Scientist: The target is PF06114 domain protein, with the sequence MESLELKDKVNILGTEYSIKRQKEKETPKLEHADGICEFYSKEIVIDDFEPIPRTVANPNLYKKKVLRHEIVHAFLYESGLDVNSEWARNEEIVDWIALQAPKLQKAFEEAGCL

The starting minibinder is SKERNERMRQRLKRLIEAQLDAGNSSSAFMLHLFLQIHAFANGEPDDEETYAYLYRRIREVANQ

The two are predicted to dock like this:
Amino acid sequence: MESLELKDKVNILGTEYSIKRQKEKETPKLEHADGICEFYSKEIVIDDFEPIPRTVANPNLYKKKVLRHEIVHAFLYESGLDVNSEWARNEEIVDWIALQAPKLQKAFEEAGCL
Amino acid sequence: SKERNERMRQRLKRLIEAQLDAGNSSSAFMLHLFLQIHAFANGEPDDEETYAYLYRRIREVANQ
Repeated sequence: MESLELKDKVNILGTEYSIKRQKEKETPKLEHADGICEFYSKEIVIDDFEPIPRTVANPNLYKKKVLRHEIVHAFLYESGLDVNSEWARNEEIVDWIALQAPKLQKAFEEAGCL
Repeated sequence: SKERNERMRQRLKRLIEAQLDAGNSSSAFMLHLFLQIHAFANGEPDDEETYAYLYRRIREVANQ
């Protein structure tokens, strides 16, 4: 039995962000996004969608992927890069970091070049 | 501007050191990636010794 164990908060460079799971009807901004990061309220909200057969094979892995994406946004904002660098606002680059950075760290550790 | 980019690089280095001092090696690694992306995107990379030093610090903290 697979269950989703997301924590309810995370520290991003000294700032605590809350992590909430909500449905689209509870947070209308989720109508157009699977997750959101609200920088001023320090909130990350993940769409707690119901699985639909044939459309999402592993919804818990997908929700974790969405959370990683929003955490990267929070890191970029709290570092100051979001307001100072165009690449830091690029969704494609943010998505790459969210998907690949932990793997890159592991590869460096395994190869002995970290 | 060059001055703004330099200030951002120095801020990132300070943030990396703060994460290392707090024992947060994974956060430091992510900021190190940000530092490299920022530096290369603006054509102003630090030298390899600086990057290698930061990797070494990350490794040392991760093994504690």

Every structure and binding outcome here comes from prediction, not measurement.

The first mutant is F29Y, in helix 2, where the binder's Phe29 rests against the target's Leu104, Gln105, Phe108 and Leu114. How well is it predicted to bind?

Colleague: Probably far less well than the starting design, which stays our reference. No reliable bound arrangement emerges. The added hydroxyl may be hard to fit into this largely hydrophobic patch.

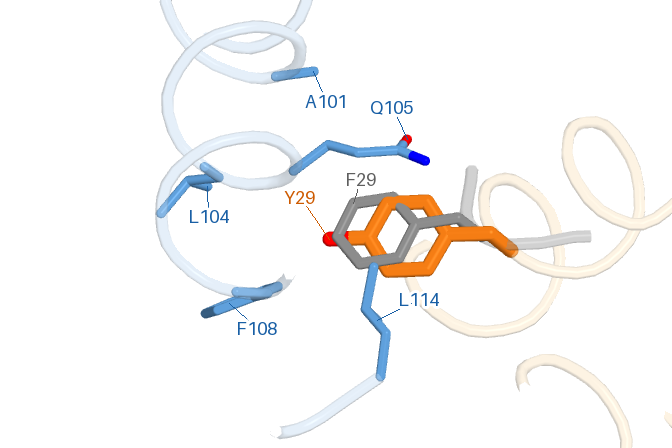
F29Y near the target's Leu104, Gln105, Phe108 and Leu114, with the old side chain gray, the new one orange and target residues blue. The close-ups each come from a single predicted structure, whose polar contacts are dashed; a bond that most other predictions lack is treated as absent in the text.

Scientist: In helix 3, the binder's Tyr55 touches the target's Phe108 and Leu114. True or false: Y55F would favor binding.

Colleague: False; predicted binding is about the same, so the reference stays. Phenylalanine keeps both contacts, suggesting the hydroxyl is dispensable. Elsewhere, the binder's His38 loses its hydrogen bond to the target's Ser85.

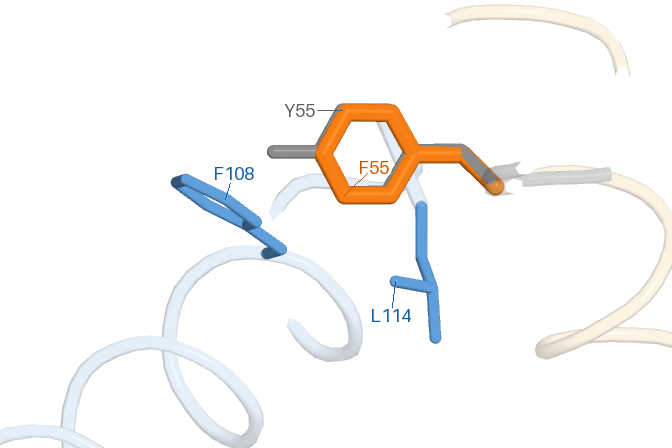
Y55F beside the target's Phe108 and Leu114.

Scientist: What does M8Q/M30L do? The binder's Met8, in helix 1, contacts the target's Gly80, Leu81 and Asn84, while Met30, in helix 2, meets the target's Phe75.

Colleague: It leaves predicted binding essentially unchanged and isn't kept. Gln8 still touches Gly80 and Leu81, and hydrogen-bonds to Asn84 and the target's Ser79 backbone, while the binder's Arg11 loses its bond to that backbone. Leu30 retains Phe75. Both replacements roughly preserve size, which may explain the tolerance.

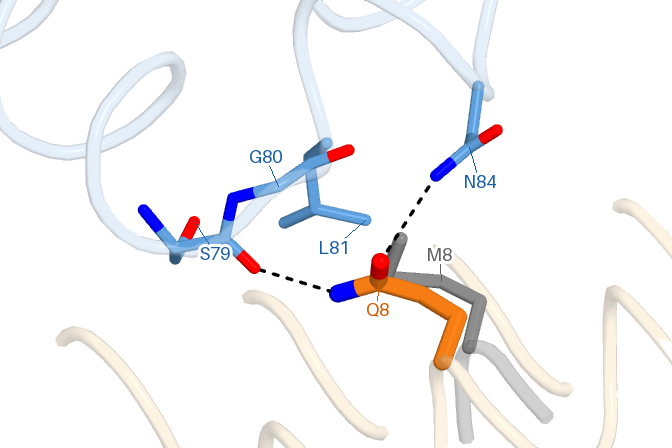
M8Q near the target's Ser79, Gly80, Leu81 and Asn84.

Scientist: The binder's Arg11 hydrogen-bonds to the backbone of the target's Glu78 and Ser79, and Met30 touches Phe75. Is binding gained or reduced with R11L/M30V?

Colleague: Reduced, by prediction, and the complex becomes uncertain. Leucine's side chain cannot make those hydrogen bonds, and valine is shorter and less suited to a helix than methionine. Either could be responsible.

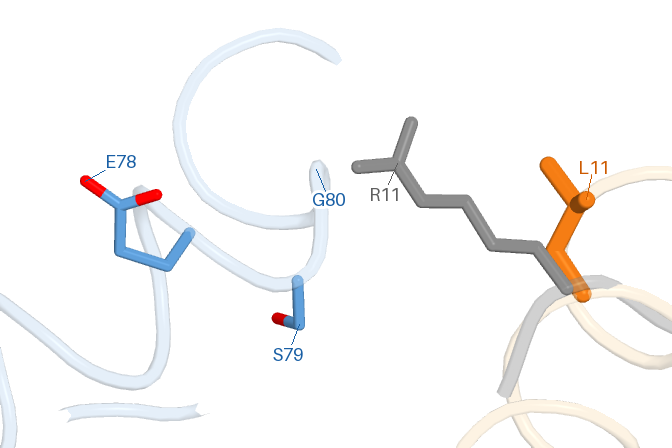
R11L near the target's Glu78, Ser79 and Gly80.

Scientist: The binder's Asn24 sits in a loop without steady target contact. Which direction does predicted affinity move with N24D?

Colleague: Upward, and this becomes the reference. Asp24 makes no steady contact either. Elsewhere, the binder's Arg4 gains a hydrogen bond to the target's Asn84 backbone, and the binder's His38 switches its bond from Ser85 to Asn84. Any benefit seems indirect, perhaps through stabilizing the start of helix 2.

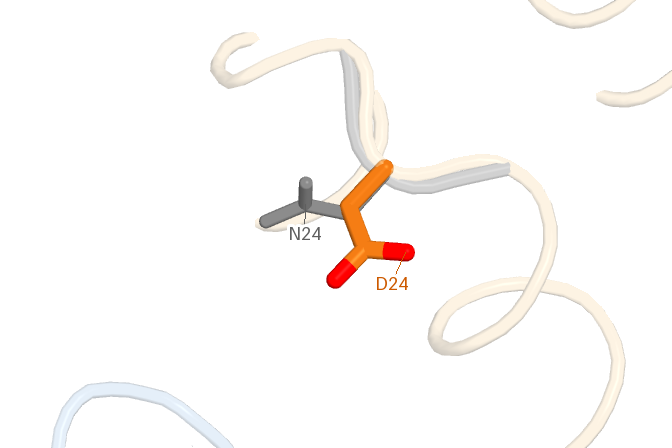
N24D, with no target residue close enough to be drawn.

Scientist: In helix 2, the binder's Ile37 leans on the target's Trp87, while Tyr55 meets Phe108 and Leu114. How well does I37V/Y55M bind?

Colleague: Probably much less well than the reference, with no convincing complex predicted. Shortening one side chain and removing the other's ring may loosen two hydrophobic contacts, but their effects can't be separated.

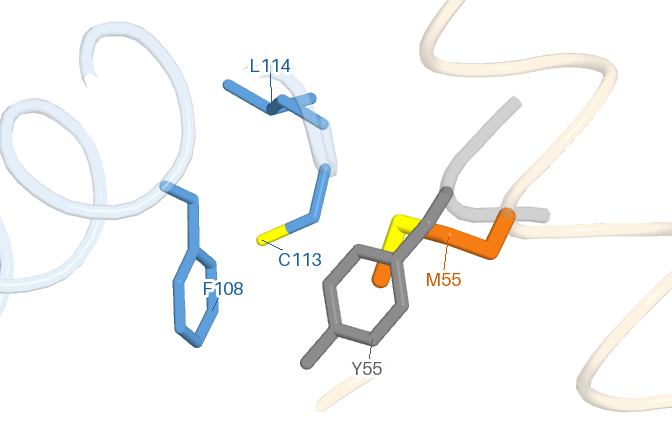
Y55M near the target's Phe108, Cys113 and Leu114.

Scientist: True or false: F29V, replacing the binder's ring against the target's Leu104, Gln105, Phe108 and Leu114, would favor binding.

Colleague: False; it is predicted to disfavor binding strongly, leaving the binder's placement unresolved. Valine probably underfills the patch. Together with the tyrosine result, that suggests a need for a large, wholly nonpolar side chain.

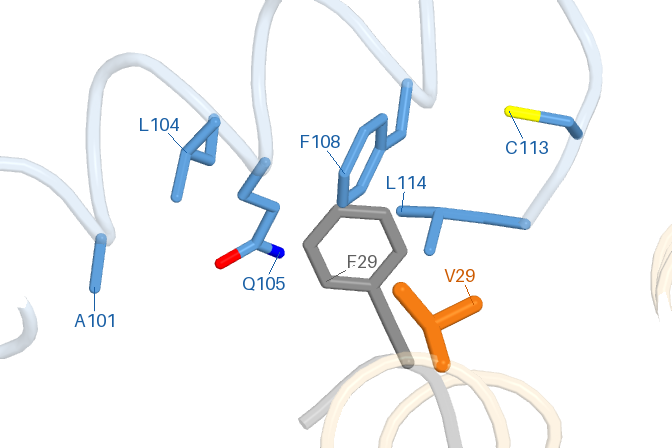
F29V near the target's Leu104, Gln105, Phe108 and Leu114.

Scientist: The binder's His38, in helix 2, touches the target's Leu81 and hydrogen-bonds to Asn84. Explain what H38D does.

Colleague: It enhances predicted binding and joins N24D in the reference. Asp38 contacts the target's Leu81 and Trp87 and hydrogen-bonds to Ser85 and Trp87. A carboxylate plausibly suits the donors on serine and tryptophan. The binder's Arg4 also gains a bond to Asn84, though its Leu33 loses contact with the target's Leu104.

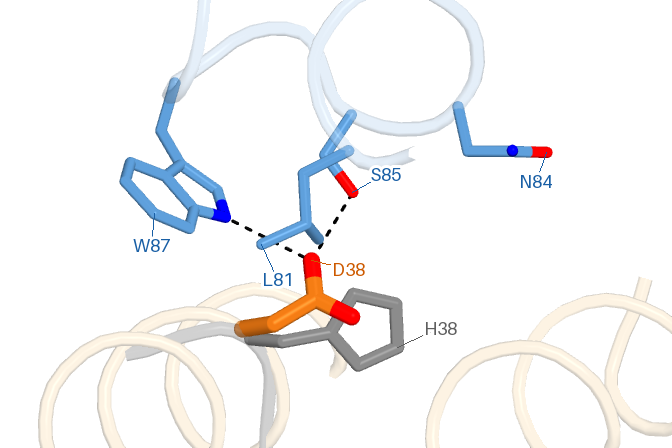
H38D among the target's Leu81, Asn84, Ser85 and Trp87.

Scientist: Further along helix 2, the binder's Ala41 only grazes the target's Trp87. Is binding gained or reduced with A41V?

Colleague: Neither; the prediction is about level, so alanine stays. Valine does settle against Trp87, but the binder's Arg4 and Arg59 lose hydrogen bonds to the target's Asn84 and Leu114 backbone, respectively, perhaps offsetting the added contact.

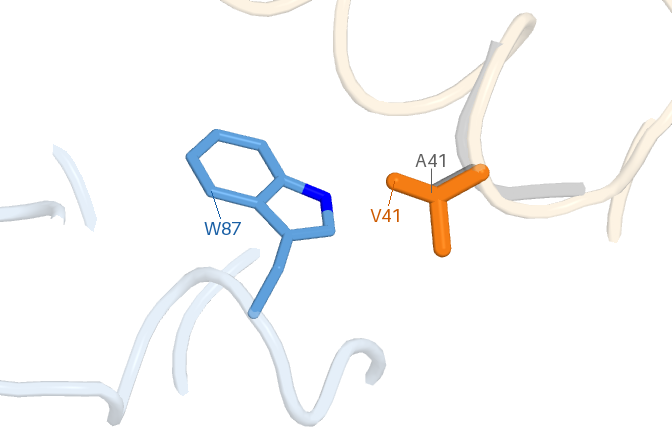
A41V beside the target's Trp87.

Scientist: In helix 1, the binder's Gln19 lies against the target's Leu13. Which way does predicted affinity move with Q19L?

Colleague: Sharply downward. Leucine keeps that contact, but the binder's Arg4 leaves the target's Asn84, its Met8 leaves Gly80, and its Leu12 picks up Ser79. Helix 1 may shift; the local contact doesn't explain the loss.

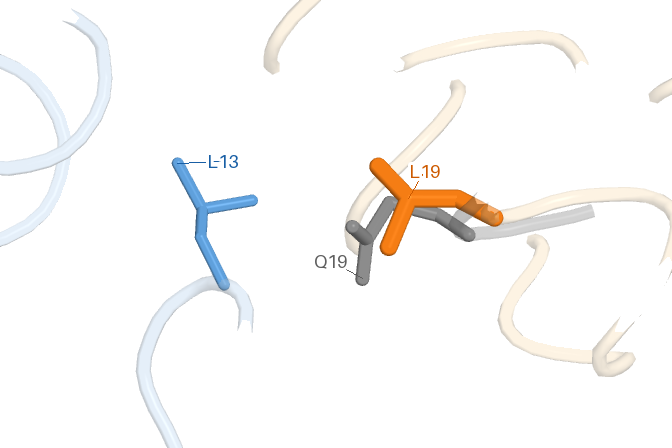
Q19L beside the target's Leu13.

Scientist: The binder's Leu12, in helix 1, contacts the target's Leu81, and Arg56, in helix 3, just brushes Leu114. How well does L12F/R56W bind?

Colleague: Probably far less well than the reference. Phe12 touches the target's Ser79 and Leu81, while Trp56 finds no steady partner. Contacts shuffle elsewhere, with the binder's Met8 losing Gly80 and Phe29 losing Leu104. Added bulk may disturb the fit, though neither replacement can be singled out.

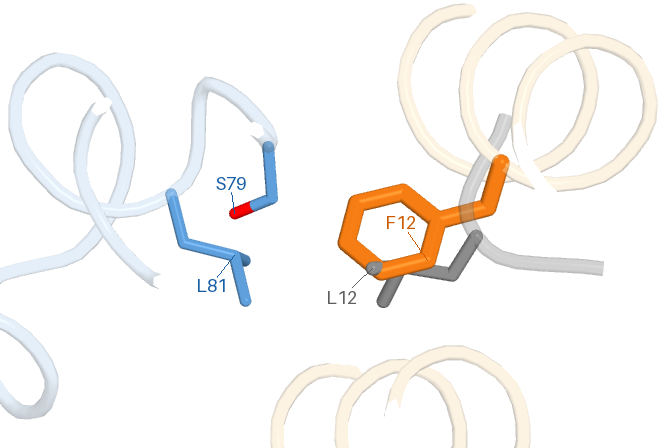
L12F near the target's Ser79 and Leu81.

Scientist: True or false: L12T alone, at that same contact with the target's Leu81, would favor binding.

Colleague: False; predicted binding is much weaker, with no dependable docking. Threonine is shorter, more polar and less comfortable in a helix, so it probably cannot cover Leu81 as leucine does.

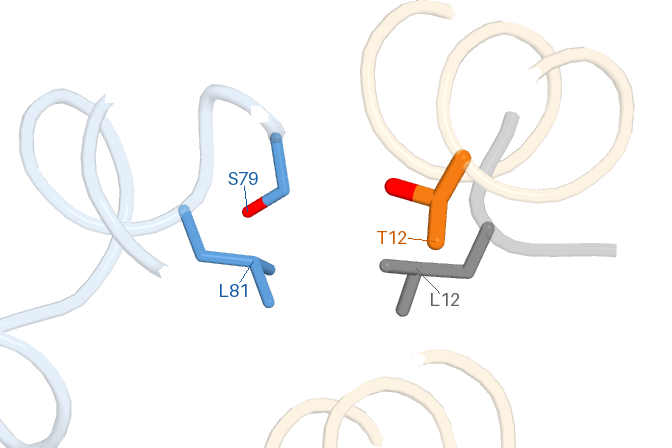
L12T near the target's Ser79 and Leu81.

Scientist: The binder's Phe34, in helix 2, nestles among the target's Phe75, Leu76, Leu81, Trp87 and Ile97. What does F34R do?

Colleague: It severely impairs predicted binding, and no trustworthy complex forms. Arginine would put a charge in a hydrophobic pocket, probably paying heavily to shed its water while losing the ring's packing.

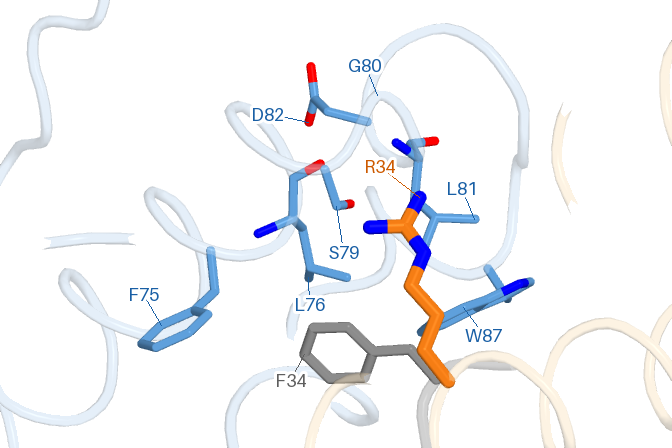
F34R laid onto the earlier design's pose, near the target's Phe75, Leu76, Leu81 and Trp87.

Scientist: The binder's Gln19 touches the target's Leu13, and in this reference Met30 reaches Phe75, Ile97 and Ala101. Is binding gained or reduced with Q19M/M30Y?

Colleague: Greatly reduced in the prediction, with no clear binding mode. Tyrosine may crowd the space around Phe75, but replacing Gln19 was already costly by itself with leucine, so either could contribute.

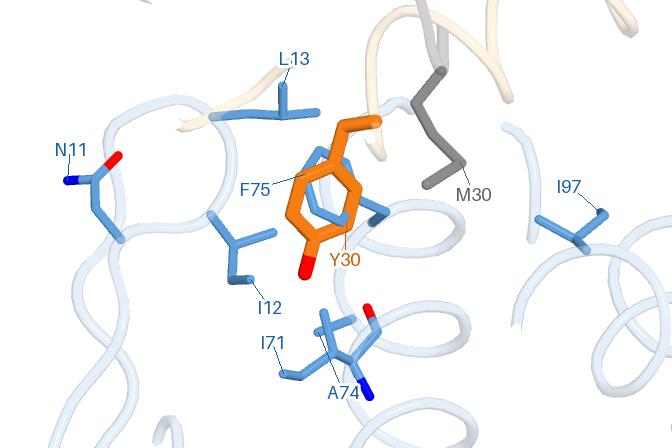
M30Y laid onto the earlier design's pose, near the target's Leu13, Phe75 and Ile97.

Scientist: The binder's Met8 spans the target's Gly80, Leu81 and Asn84, and Tyr55 meets Phe108 and Leu114. Where does predicted affinity go with M8A/Y55R?

Colleague: Downward. Ala8 retains only Asn84, Arg55 scarcely reaches Leu114, and the binder's Phe29 loses the target's Leu104. Both sites give up packing, so the cost may be shared.

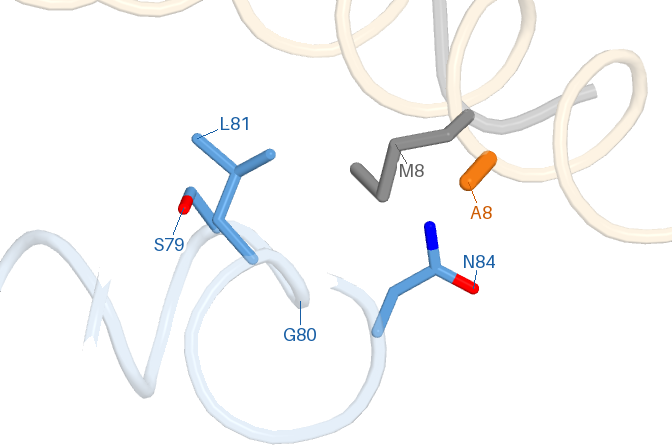
M8A near the target's Gly80, Leu81 and Asn84.

Scientist: In helix 3, the binder's Arg59 lies against the target's Leu114 and hydrogen-bonds to its backbone. How well does R59V bind?

Colleague: Probably much less well. Valine keeps the packing but loses the bond, and the binder's Arg4 loses its bond to Asn84. Leu114 ends the target chain, so arginine's charge may suit its terminal carboxylate. A41V lost both bonds without this penalty, so the bonds alone may not explain it.

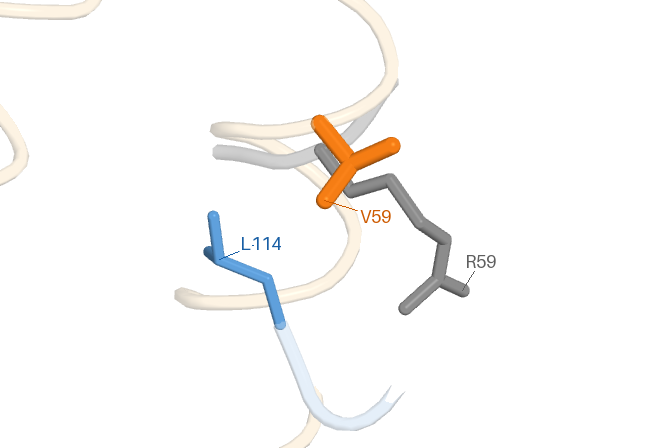
R59V beside the target's Leu114.

Scientist: Early in helix 2, the binder's Ser26 hardly touches the target's Gln105. True or false: S26N would favor binding.

Colleague: False; predicted binding barely moves, and serine stays. Asn26 hydrogen-bonds to Gln105, while the binder's Arg4 trades Asn84 for Ser85 and its Ala41 meets Trp87. A new bond at the rim may merely replace one with water.

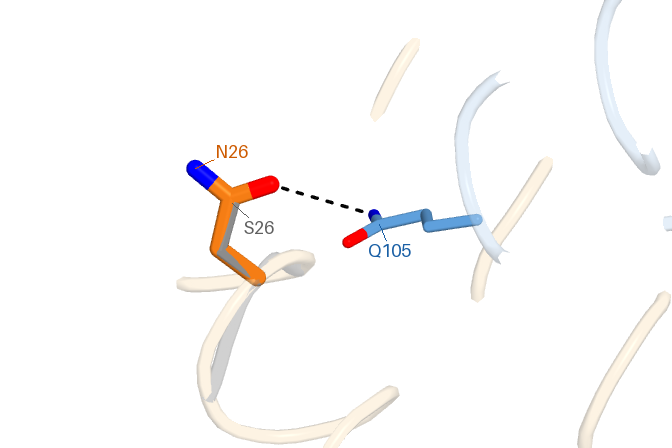
S26N beside the target's Gln105.

Scientist: What does M8R do, where the binder's methionine covers the target's Gly80, Leu81 and Asn84?

Colleague: It greatly impairs predicted binding. Arg8 hydrogen-bonds to the target's Ser85 but abandons all three original contacts, and the binder's Arg4 loses Asn84. Glutamine preserved much of that packing and was tolerated alongside M30L, so covering this surface seems to matter more than adding a bond.

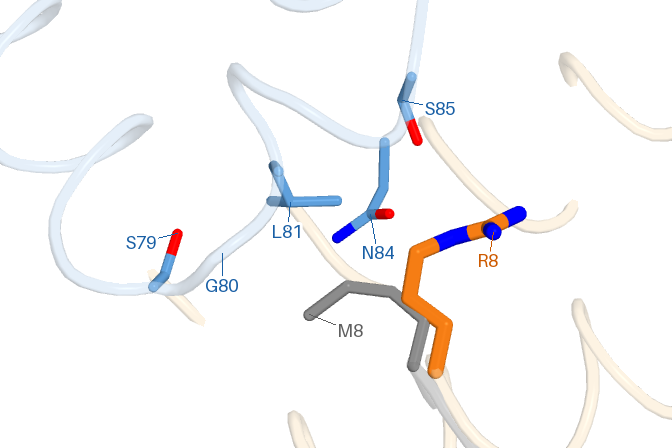
M8R near the target's Gly80, Leu81, Asn84 and Ser85.

Scientist: The binder's His32, in helix 2, has no steady target contact, and Tyr55 touches Phe108 and Leu114. Is binding gained or reduced with H32L/Y55F?

Colleague: Gained, according to the prediction, making this the reference. Phe55 keeps both contacts, Leu32 has no steady partner on the target, and the binder's Ala41 now rests on Trp87. Y55F alone was neutral, which points toward H32L, perhaps through stabilizing the binder's helix. That was a different background, however, so the credit remains uncertain.

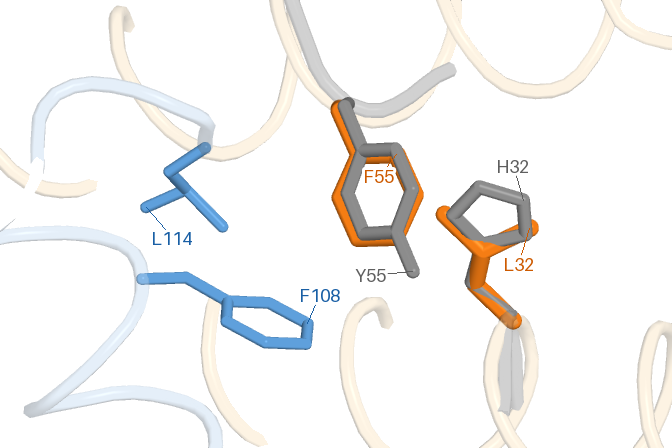
H32L/Y55F, with the target's Phe108 and Leu114.

Scientist: Which design is best overall?

Colleague: The one carrying N24D/H32L/H38D/Y55F, predicted to bind far better than the start, with a confidently modelled interface. Its sequence is SKERNERMRQRLKRLIEAQLDAGDSSSAFMLLLFLQIDAFANGEPDDEETYAYLFRRIREVANQ

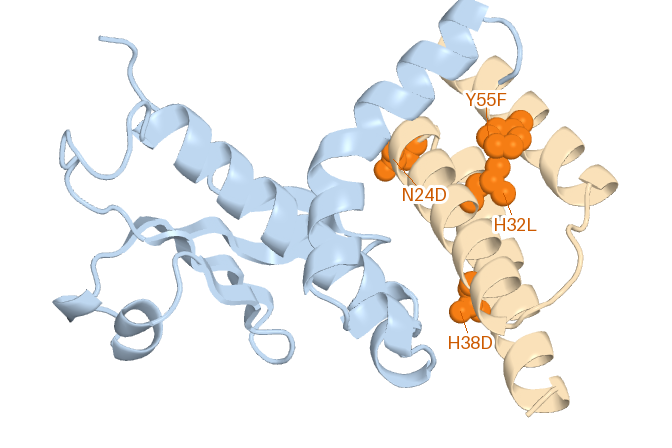
The final complex, with the target pale blue, the binder pale orange and side chains that differ from the start as orange spheres.

Scientist: What does this target want from a binder?

Colleague: The predictions favor a hydrophobic center on the binder's helix 2: Phe34 in the pocket around the target's Phe75, Leu81 and Trp87, and Phe29 against Leu104, Phe108 and Leu114. They favor supporting it with leucine at binder position 12, an aromatic ring at 55, and medium-sized side chains such as methionine at 8 and 30. The evidence for Ile37 and Arg11 comes only from paired replacements.

Around that center, they favor the binder's Asp38 facing the target's Ser85 and Trp87, Arg59 at the target's chain end, and Gln19 beside Leu13. Asp24, and possibly Leu32, seem to help indirectly.

They disfavor arginine at binder positions 8 and 34, a hydroxyl or a small side chain at 29, threonine at 12, leucine at 19 and valine at 59. An extra contact at the rim, as at 26 or 41, brings no predicted gain by itself.